The target is elongation factor P from Alkaliphilus oremlandii: MISASDFRKGVTFEMNGEPYVVLDFQHVKPGKGAAFVRTKYKNLKNGGTREEAFNPSDKFPKAHIETKEMQYLYSDGELYYFMDNETFEQTPLTYEEVEDAIKFLKENDNATIKFYHGKPFQVDPPNFVELQITETEPGVKGDTASNVTKTATVETGAVIHVPLFVNEGDTVRIDTRTGEYMSRV

The starting design is a 72-residue minibinder: MSLEEQREQLMRRLVRLTAEGREVKRRIRREGATRALRRELRSLHRQIQEVVAQLQEVHRAEQAEAARAAHQ

Folding the sequences together gives this model.
Amino acid sequence: MISASDFRKGVTFEMNGEPYVVLDFQHVKPGKGAAFVRTKYKNLKNGGTREEAFNPSDKFPKAHIETKEMQYLYSDGELYYFMDNETFEQTPLTYEEVEDAIKFLKENDNATIKFYHGKPFQVDPPNFVELQITETEPGVKGDTASNVTKTATVETGAVIHVPLFVNEGDTVRIDTRTGEYMSRV
Amino acid sequence: MSLEEQREQLMRRLVRLTAEGREVKRRIRREGATRALRRELRSLHRQIQEVVAQLQEVHRAEQAEAARAAHQ
């Protein structure tokens, strides 16, 4: 059991037999009236989001979530094949299921996949990756004011913003949580 | 060959095959997807599937061995 007063981003719970994950929360204490927790949450089965005010003392069962470290093997152009590092069972995922993560993953990279009753609902790449630039405009010395950036495509397909001095063939470090360029490697 | 040795050998082969697939994809991006390169990639993917199937068999055998040892 978990109470609404303990909600934090990423906490899972069940309500009316449906599984949810907390996306955001705010404790509110009005000048008059009872305190409440304004909670934004997502249904793990259908992806729908809602916002609702809960009593801080409201209690819910925790949703049972299985987290697996899986290795990305390859894509055949239709499906993306991941292998459980412990059992070697494969989980094929659609592009829609991996879209946010796959743009940062090379074959053999590990990813964290969360399942609810055998259905994947979240795929996370490593927090930091090092990827080669495959396409960007040539760098130009003496160009415009500082902090000017340009777009660049990396080998896995992500499009990021990089400083003007970064060129095709450079390897860059990326924070996958933000999609931000960190440094040239 | 022991089950542990088989698993290690299969894992080494898997790492090699996935790395080769990545290199073929790099060549496709640079040079275009020729018939030969596409055929090579498909062959590597088939070999990856074969290795994964063999790893699953080894895992089942390891689980069976552990279960017998625990109940004897």

The site spans target strands and nearby loops, with a hydrophobic patch (L73, Y74, M83, F88) bordered by polar residues such as Q90, E107 and N108. The binder's first helix lays R7, M11 and L14 on the patch, while T18, R22 and K25 meet target residues 106 to 108. Its second helix, from H45 to H59, runs from target Y74 to F88.

The starting design is our first baseline, and mutations carry forward only when a candidate replaces the baseline. None of these binders has been made or tested; all structures and binding effects are predictions.

## Candidate 1

Do K25H and Q49S cost us anything in binding?

Result: Yes, predicted binding falls sharply. In the first helix, H25 replaces a salt bridge to target E107 with a hydrogen bond. In the second, the short S49 still bonds to target Y74 but loses its packing there and its bond to Q90. Either change could be responsible.

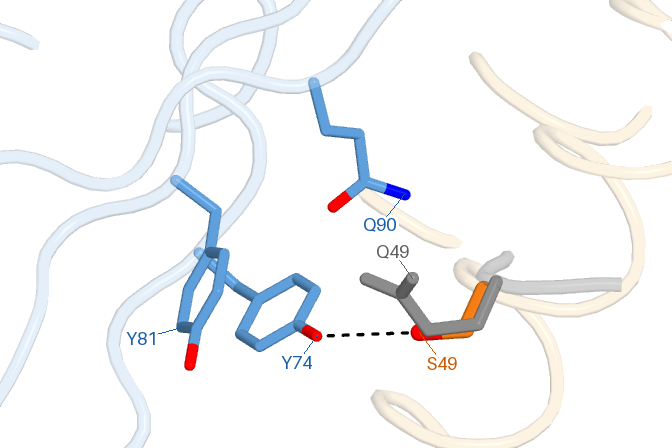
Q49S is shown with the old side chain gray, the new one orange, and target Y74, Y81 and Q90 blue. Only one of the repeated predictions is pictured each time, with dashes for its possible hydrogen bonds; the text goes by what most predictions agree on, which may be fewer bonds.

## Candidate 2

Which label fits R29N, Q56Y and H59Y: beneficial, detrimental or neutral?

Result: Beneficial in the prediction, and this becomes the baseline. Y56 gives up glutamine's contacts with target F88 to rest on E89, while Y59 keeps target T87 and F88 and adds E86. N29 drops a marginal contact with target E155. Broader aromatic packing may help, though no mutation is isolated.

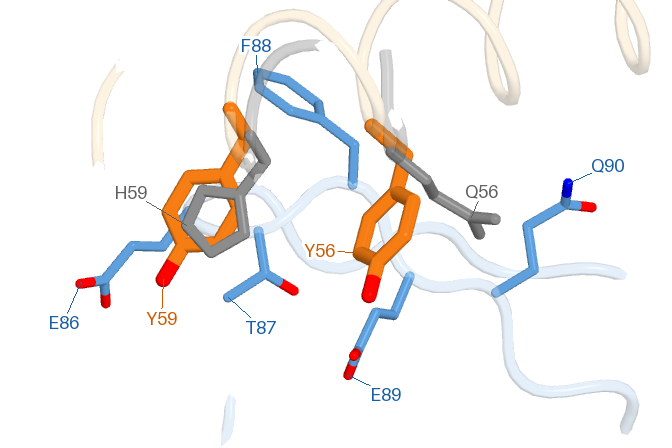
H59Y and Q56Y appear beside target E86 through Q90.

## Candidate 3

With L14V, I48F and Y59R, does the design bind less or more avidly than the baseline?

Result: Far less avidly, by prediction, with no reliable bound arrangement. In the baseline, L14 and I48 cover target L73, M83 and Y74, and Y59 lies against residues 86 to 88. Shrinking one central side chain while enlarging another may spoil the fit.

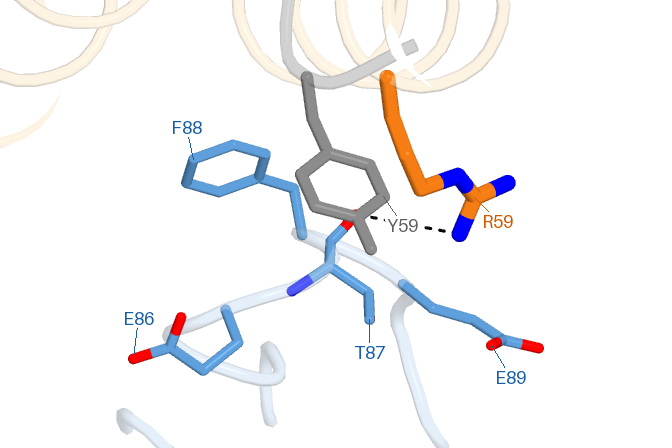
Y59R is drawn with target E86 through E89.

## Candidate 4

Is there a binding cost to V52I and Y56Q?

Result: Yes, modelled binding drops. The larger I52 keeps target M83 and Q90 and reaches L73, which binder I48 stops touching. Q56 leaves target E89 and recovers its backbone bond to F88. Crowding near L73 is possible, but the contacts offer no clear explanation.

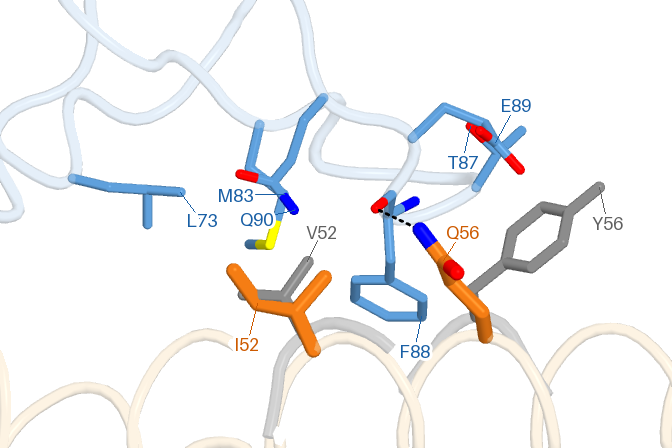
V52I and Y56Q appear with target L73, M83, F88, E89 and Q90.

## Candidate 5

Would you call V15N with T18V beneficial, detrimental or neutral?

Result: Beneficial, as computed, and both join the baseline. Before, these first-helix positions only graze the target. Now N15 hydrogen-bonds to target Q71 and makes a backbone hydrogen bond with N108, while V18 nestles against L73, E107 and N108. Exchanging threonine's hydroxyl for a methyl plausibly suits the nonpolar L73, though the credit cannot be divided.

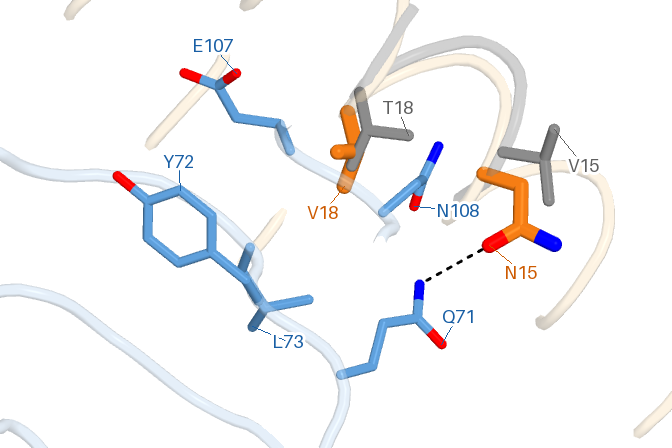
T18V and V15N are shown with target Q71, L73, E107 and N108.

## Candidate 6

Do N15R and K25H make binding less or more avid?

Result: Predicted binding is about equally avid, so the baseline stays. R15 loses the bonds to target Q71 and N108, and H25 loses the E107 salt bridge. A new bridge from binder R22 to target E155 may compensate. Since K25H is tolerated here, Q49S becomes the likelier culprit in candidate 1.

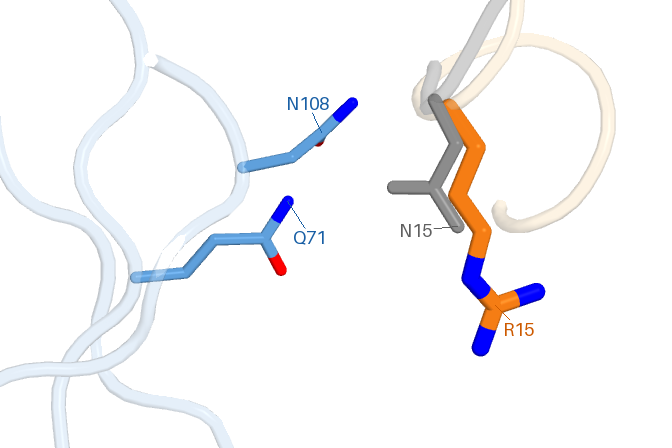
N15R is drawn with target Q71 and N108.

## Candidate 7

Do we give up any binding with R7T, V18M, Q49T and V52E?

Result: Yes, the predicted loss is large, and the binder has no dependable placement. The replaced residues span both helices and touch target F88, L73, Y74 and M83, among others. V52E is a reasonable suspect, because burying a charge against M83 should be costly.

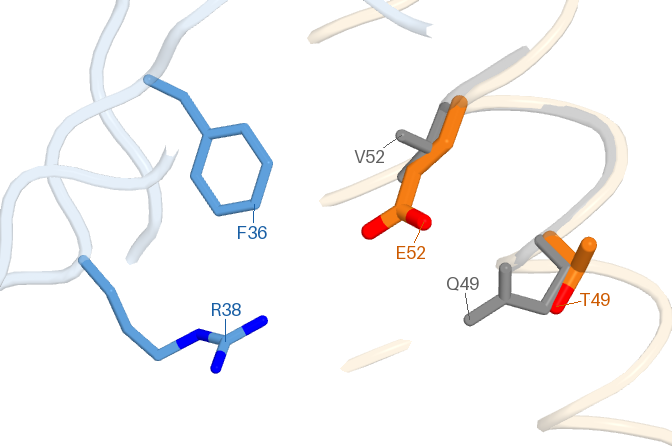
V52E and Q49T appear with target F36 and R38, the baseline overlaid on the candidate's pose.

## Candidate 8

Are L14Q, R22Q, I48W and Y59Q together beneficial, detrimental or neutral?

Result: Strongly detrimental in the model, and the new contacts are too uncertain to read. Glutamine replaces L14 on target L73 and M83, R22 on E107, and Y59 near F88, while a bulky tryptophan replaces I48 on Y74. Poorer hydrophobic packing is a plausible cause.

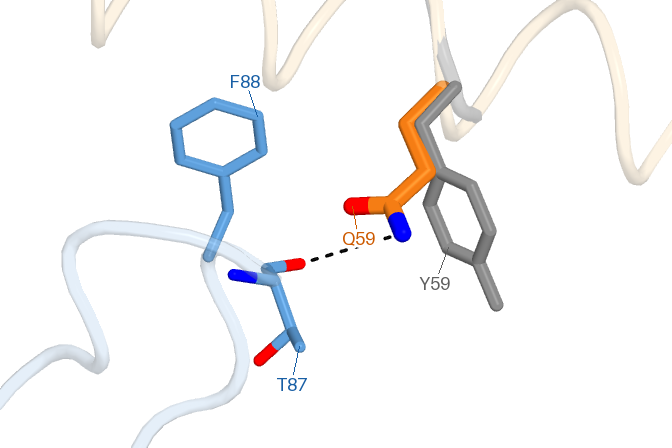
Y59Q appears with target T87 and F88, the baseline overlaid on the candidate's pose.

## Candidate 9

Should we expect less or more avid binding from V18S and R22K?

Result: Expect far less avid binding. S18 hydrogen-bonds to target N108 but gives up valine's packing, while K22 keeps arginine's backbone bond to E107. Binder L14 also leaves target L73, and N15 loses its hydrogen bonds. This suggests that valine at 18 helps seat its neighbours.

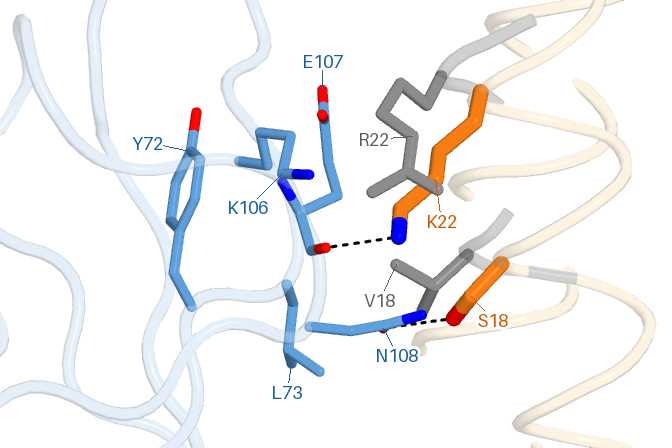
R22K and V18S are shown with target L73, K106, E107 and N108.

## Candidate 10

Do N15T, N29R and Y59H cost us any binding?

Result: No, predicted binding roughly holds, and we keep the baseline. T15 retains the backbone bond with target N108 but loses Q71. R29 bonds to the backbone of target E155, and H59 to that of E86 while still touching T87 and F88. Gains and losses may cancel.

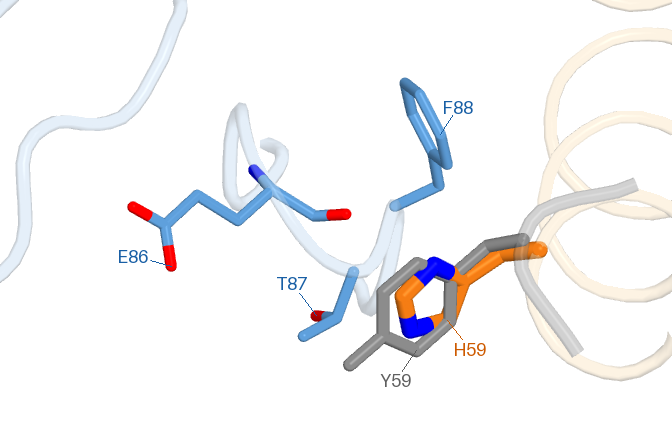
Y59H is drawn with target E86, T87 and F88.

## Candidate 11

How would you label N15Q, Q49H, V52P and Y56E: beneficial, detrimental or neutral?

Result: Heavily detrimental, the prediction says. H49 still bonds to target Y74 and Q90, and P52 still touches M83, but proline tends to disrupt a helix. E56 puts a negative charge beside target E89, Q15 loses its position's hydrogen bonds, and binder L14 and V18 leave target L73. Any of these could contribute.

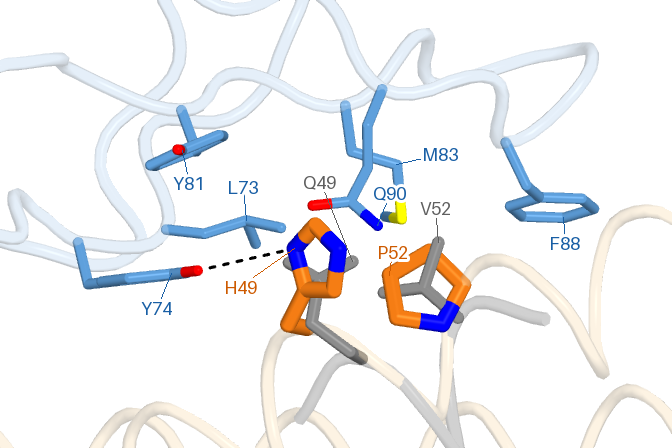
Q49H and V52P appear with target Y74, M83 and Q90.

## Candidate 12

Does a variant with R7M, V18K, A19T and K25R bind less or more avidly?

Result: Less avidly, as modelled. M7 keeps target F88 and R25 keeps the E107 salt bridge, while T19 makes no lasting contact. K18 leaves target L73 and bonds to Q71, and the binder shifts, taking L14 off L73 and M83. A long, charged side chain probably fits poorly at 18.

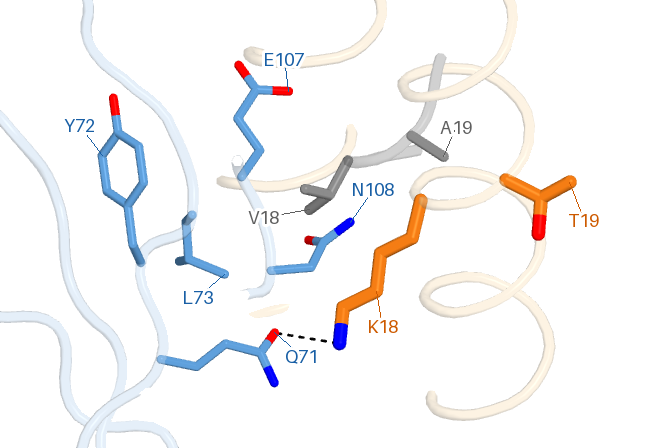
V18K and A19T are shown with target Q71, L73, E107 and N108.

## Candidate 13

Is any binding lost with K25Y and Y56L?

Result: Yes, a great deal in the prediction. Y25 trades the salt bridge with target E107 for a backbone bond to S75. L56 only skims target residues 87 to 89, where tyrosine rests on E89. Candidate 6 tolerates losing that bridge, so bulk at 25 or looser packing at 56 may matter more.

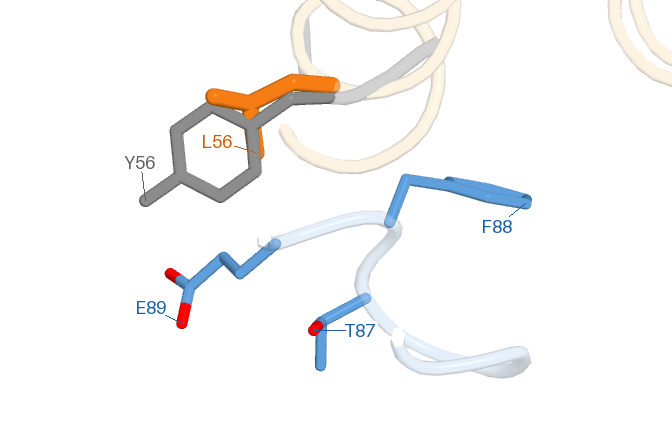
Y56L is drawn with target T87, F88 and E89.

## Candidate 14

Beneficial, detrimental or neutral: which describes M11Q, L14W, V52Q and L55Y?

Result: Severely detrimental by computation, with no trustworthy pose. The original side chains all lie on the target's hydrophobic patch, across L73, M83 and F88. Making two polar and two bulkier probably destroys the match.

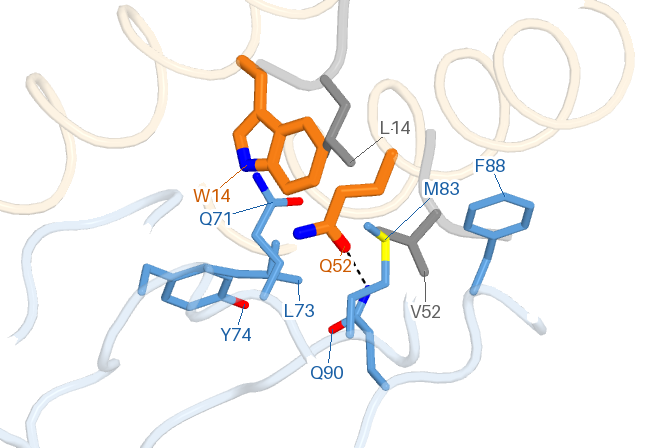
V52Q and L14W appear with target L73, Y74, M83, F88 and Q90.

## Candidate 15

Can you tell whether A19D, N29R, Y56M and Y59H give less or more avid binding?

Result: More avid binding is predicted, making this the baseline. D19 hydrogen-bonds to target N108, which alanine hardly reaches, and the flexible, nonpolar M56 settles on F88 instead of E89. R29 brushes target E155, and H59 keeps T87 and F88. Those two reversions also occur in the neutral candidate 10, suggesting that A19D, Y56M or both supply the gain.

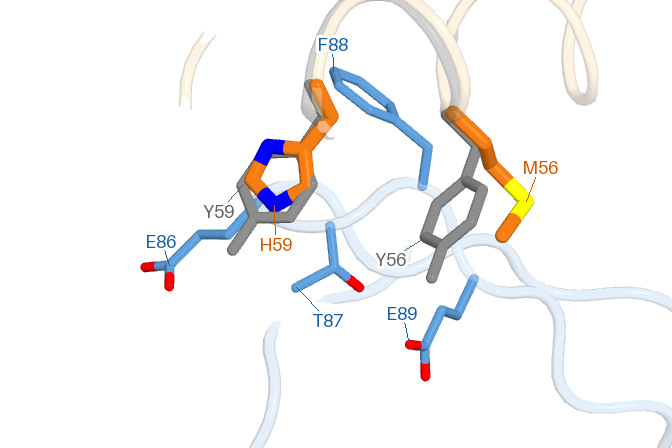
Y59H and Y56M are shown with target E86 through E89.

## Candidate 16

Do H45F, Q49R and M56Q carry a cost in binding?

Result: Yes, a slight predicted cost. F45 stays on target Y74 and adds S75, R49 bonds to Y74 but not Q90, and Q56 stays on F88 and adds a backbone bond. Losing the Q90 bond may matter, but seems insufficient alone to explain candidate 1's large drop.

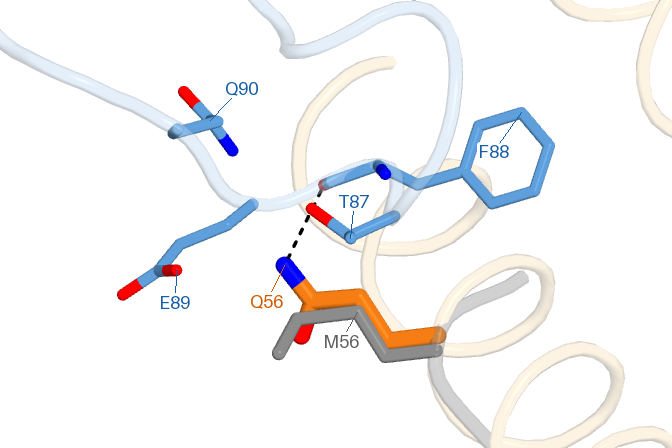
M56Q is drawn with target T87 through Q90.

## Candidate 17

Which word suits L14I, Q49N and M56F: beneficial, detrimental or neutral?

Result: Detrimental in the model, and the binder docks differently. I14 moves from target L73 and M83 to Y74, N49 from Y74 and Q90 to Q71 and N108, and F56 from F88 to Y72 and E107. Even chemically modest mutations can together rearrange an interface.

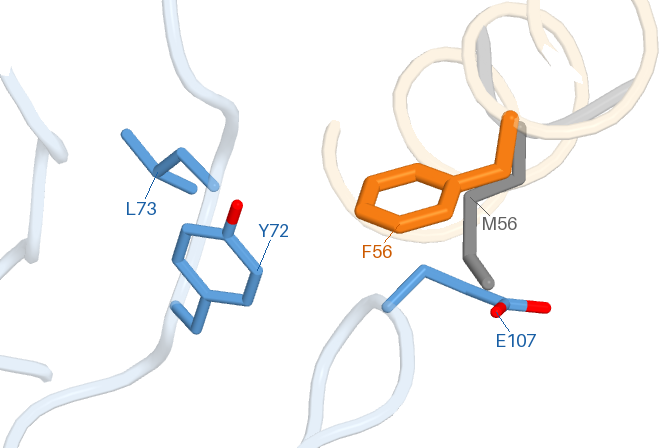
M56F appears with target Y72, L73 and E107, the baseline overlaid on the candidate's pose.

## Candidate 18

With I48L, Q49L and H59F, is binding less or more avid than the baseline's?

Result: Far less avid, as predicted. L48 adds target L73 and F59 adds E86, but L49 cannot make glutamine's hydrogen bonds to Y74 and Q90. Binder M11 also loses target M83, and binder R26 its salt bridge to E155. The added packing apparently fails to compensate.

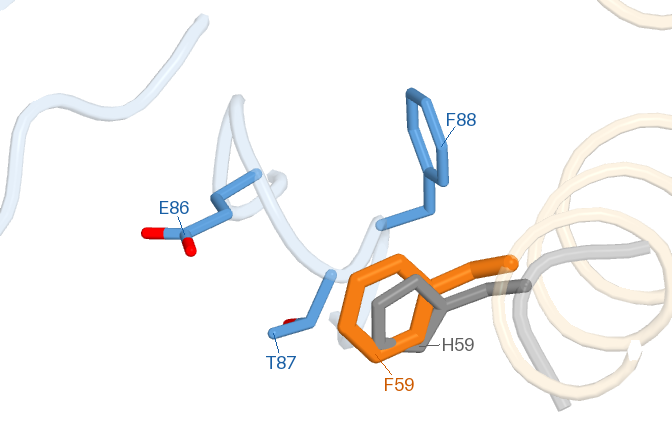
H59F is shown with target E86, T87 and F88.

## What this target wants

The best design is candidate 15, predicted to bind far better than the start, with a confidently modelled interface. Its net mutations are V15N, T18V, A19D and Q56M, since positions 29 and 59 return to their original residues.

Its sequence is: MSLEEQREQLMRRLNRLVDEGREVKRRIRREGATRALRRELRSLHRQIQEVVAQLMEVHRAEQAEAARAAHQ

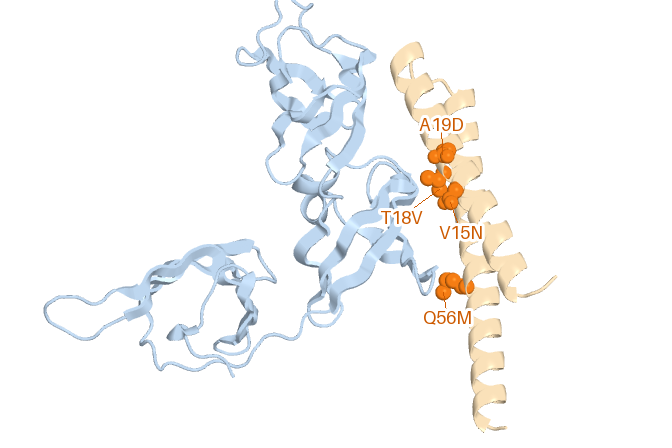
The final complex shows the target pale blue, the binder pale orange, and side chains that differ from the start as orange spheres.

The predictions favor moderately sized nonpolar side chains at the centre: binder M11, L14, V18, I48, V52 and L55 over target L73, Y74, M83 and F88. Toward the F88 end, they favor methionine or tyrosine at binder position 56 and accept histidine or tyrosine at 59.

Around that centre, they favor polar partners. Binder Q49 links target Y74 and Q90, and every candidate replacing it fares worse, though always alongside other mutations. Binder N15 and D19 engage the target's Q71 and N108 edge, while K25 and R26 pair with target E107 and E155. Positions 15, 25 and 29 tolerate some change.

The predictions argue against charge, glutamine or proline at 52, serine or lysine at 18, reshaping L14, and large aromatics at 48. These lessons come from combined mutations, but together they favor keeping the hydrophobic fit intact while adding hydrogen bonds at its rim.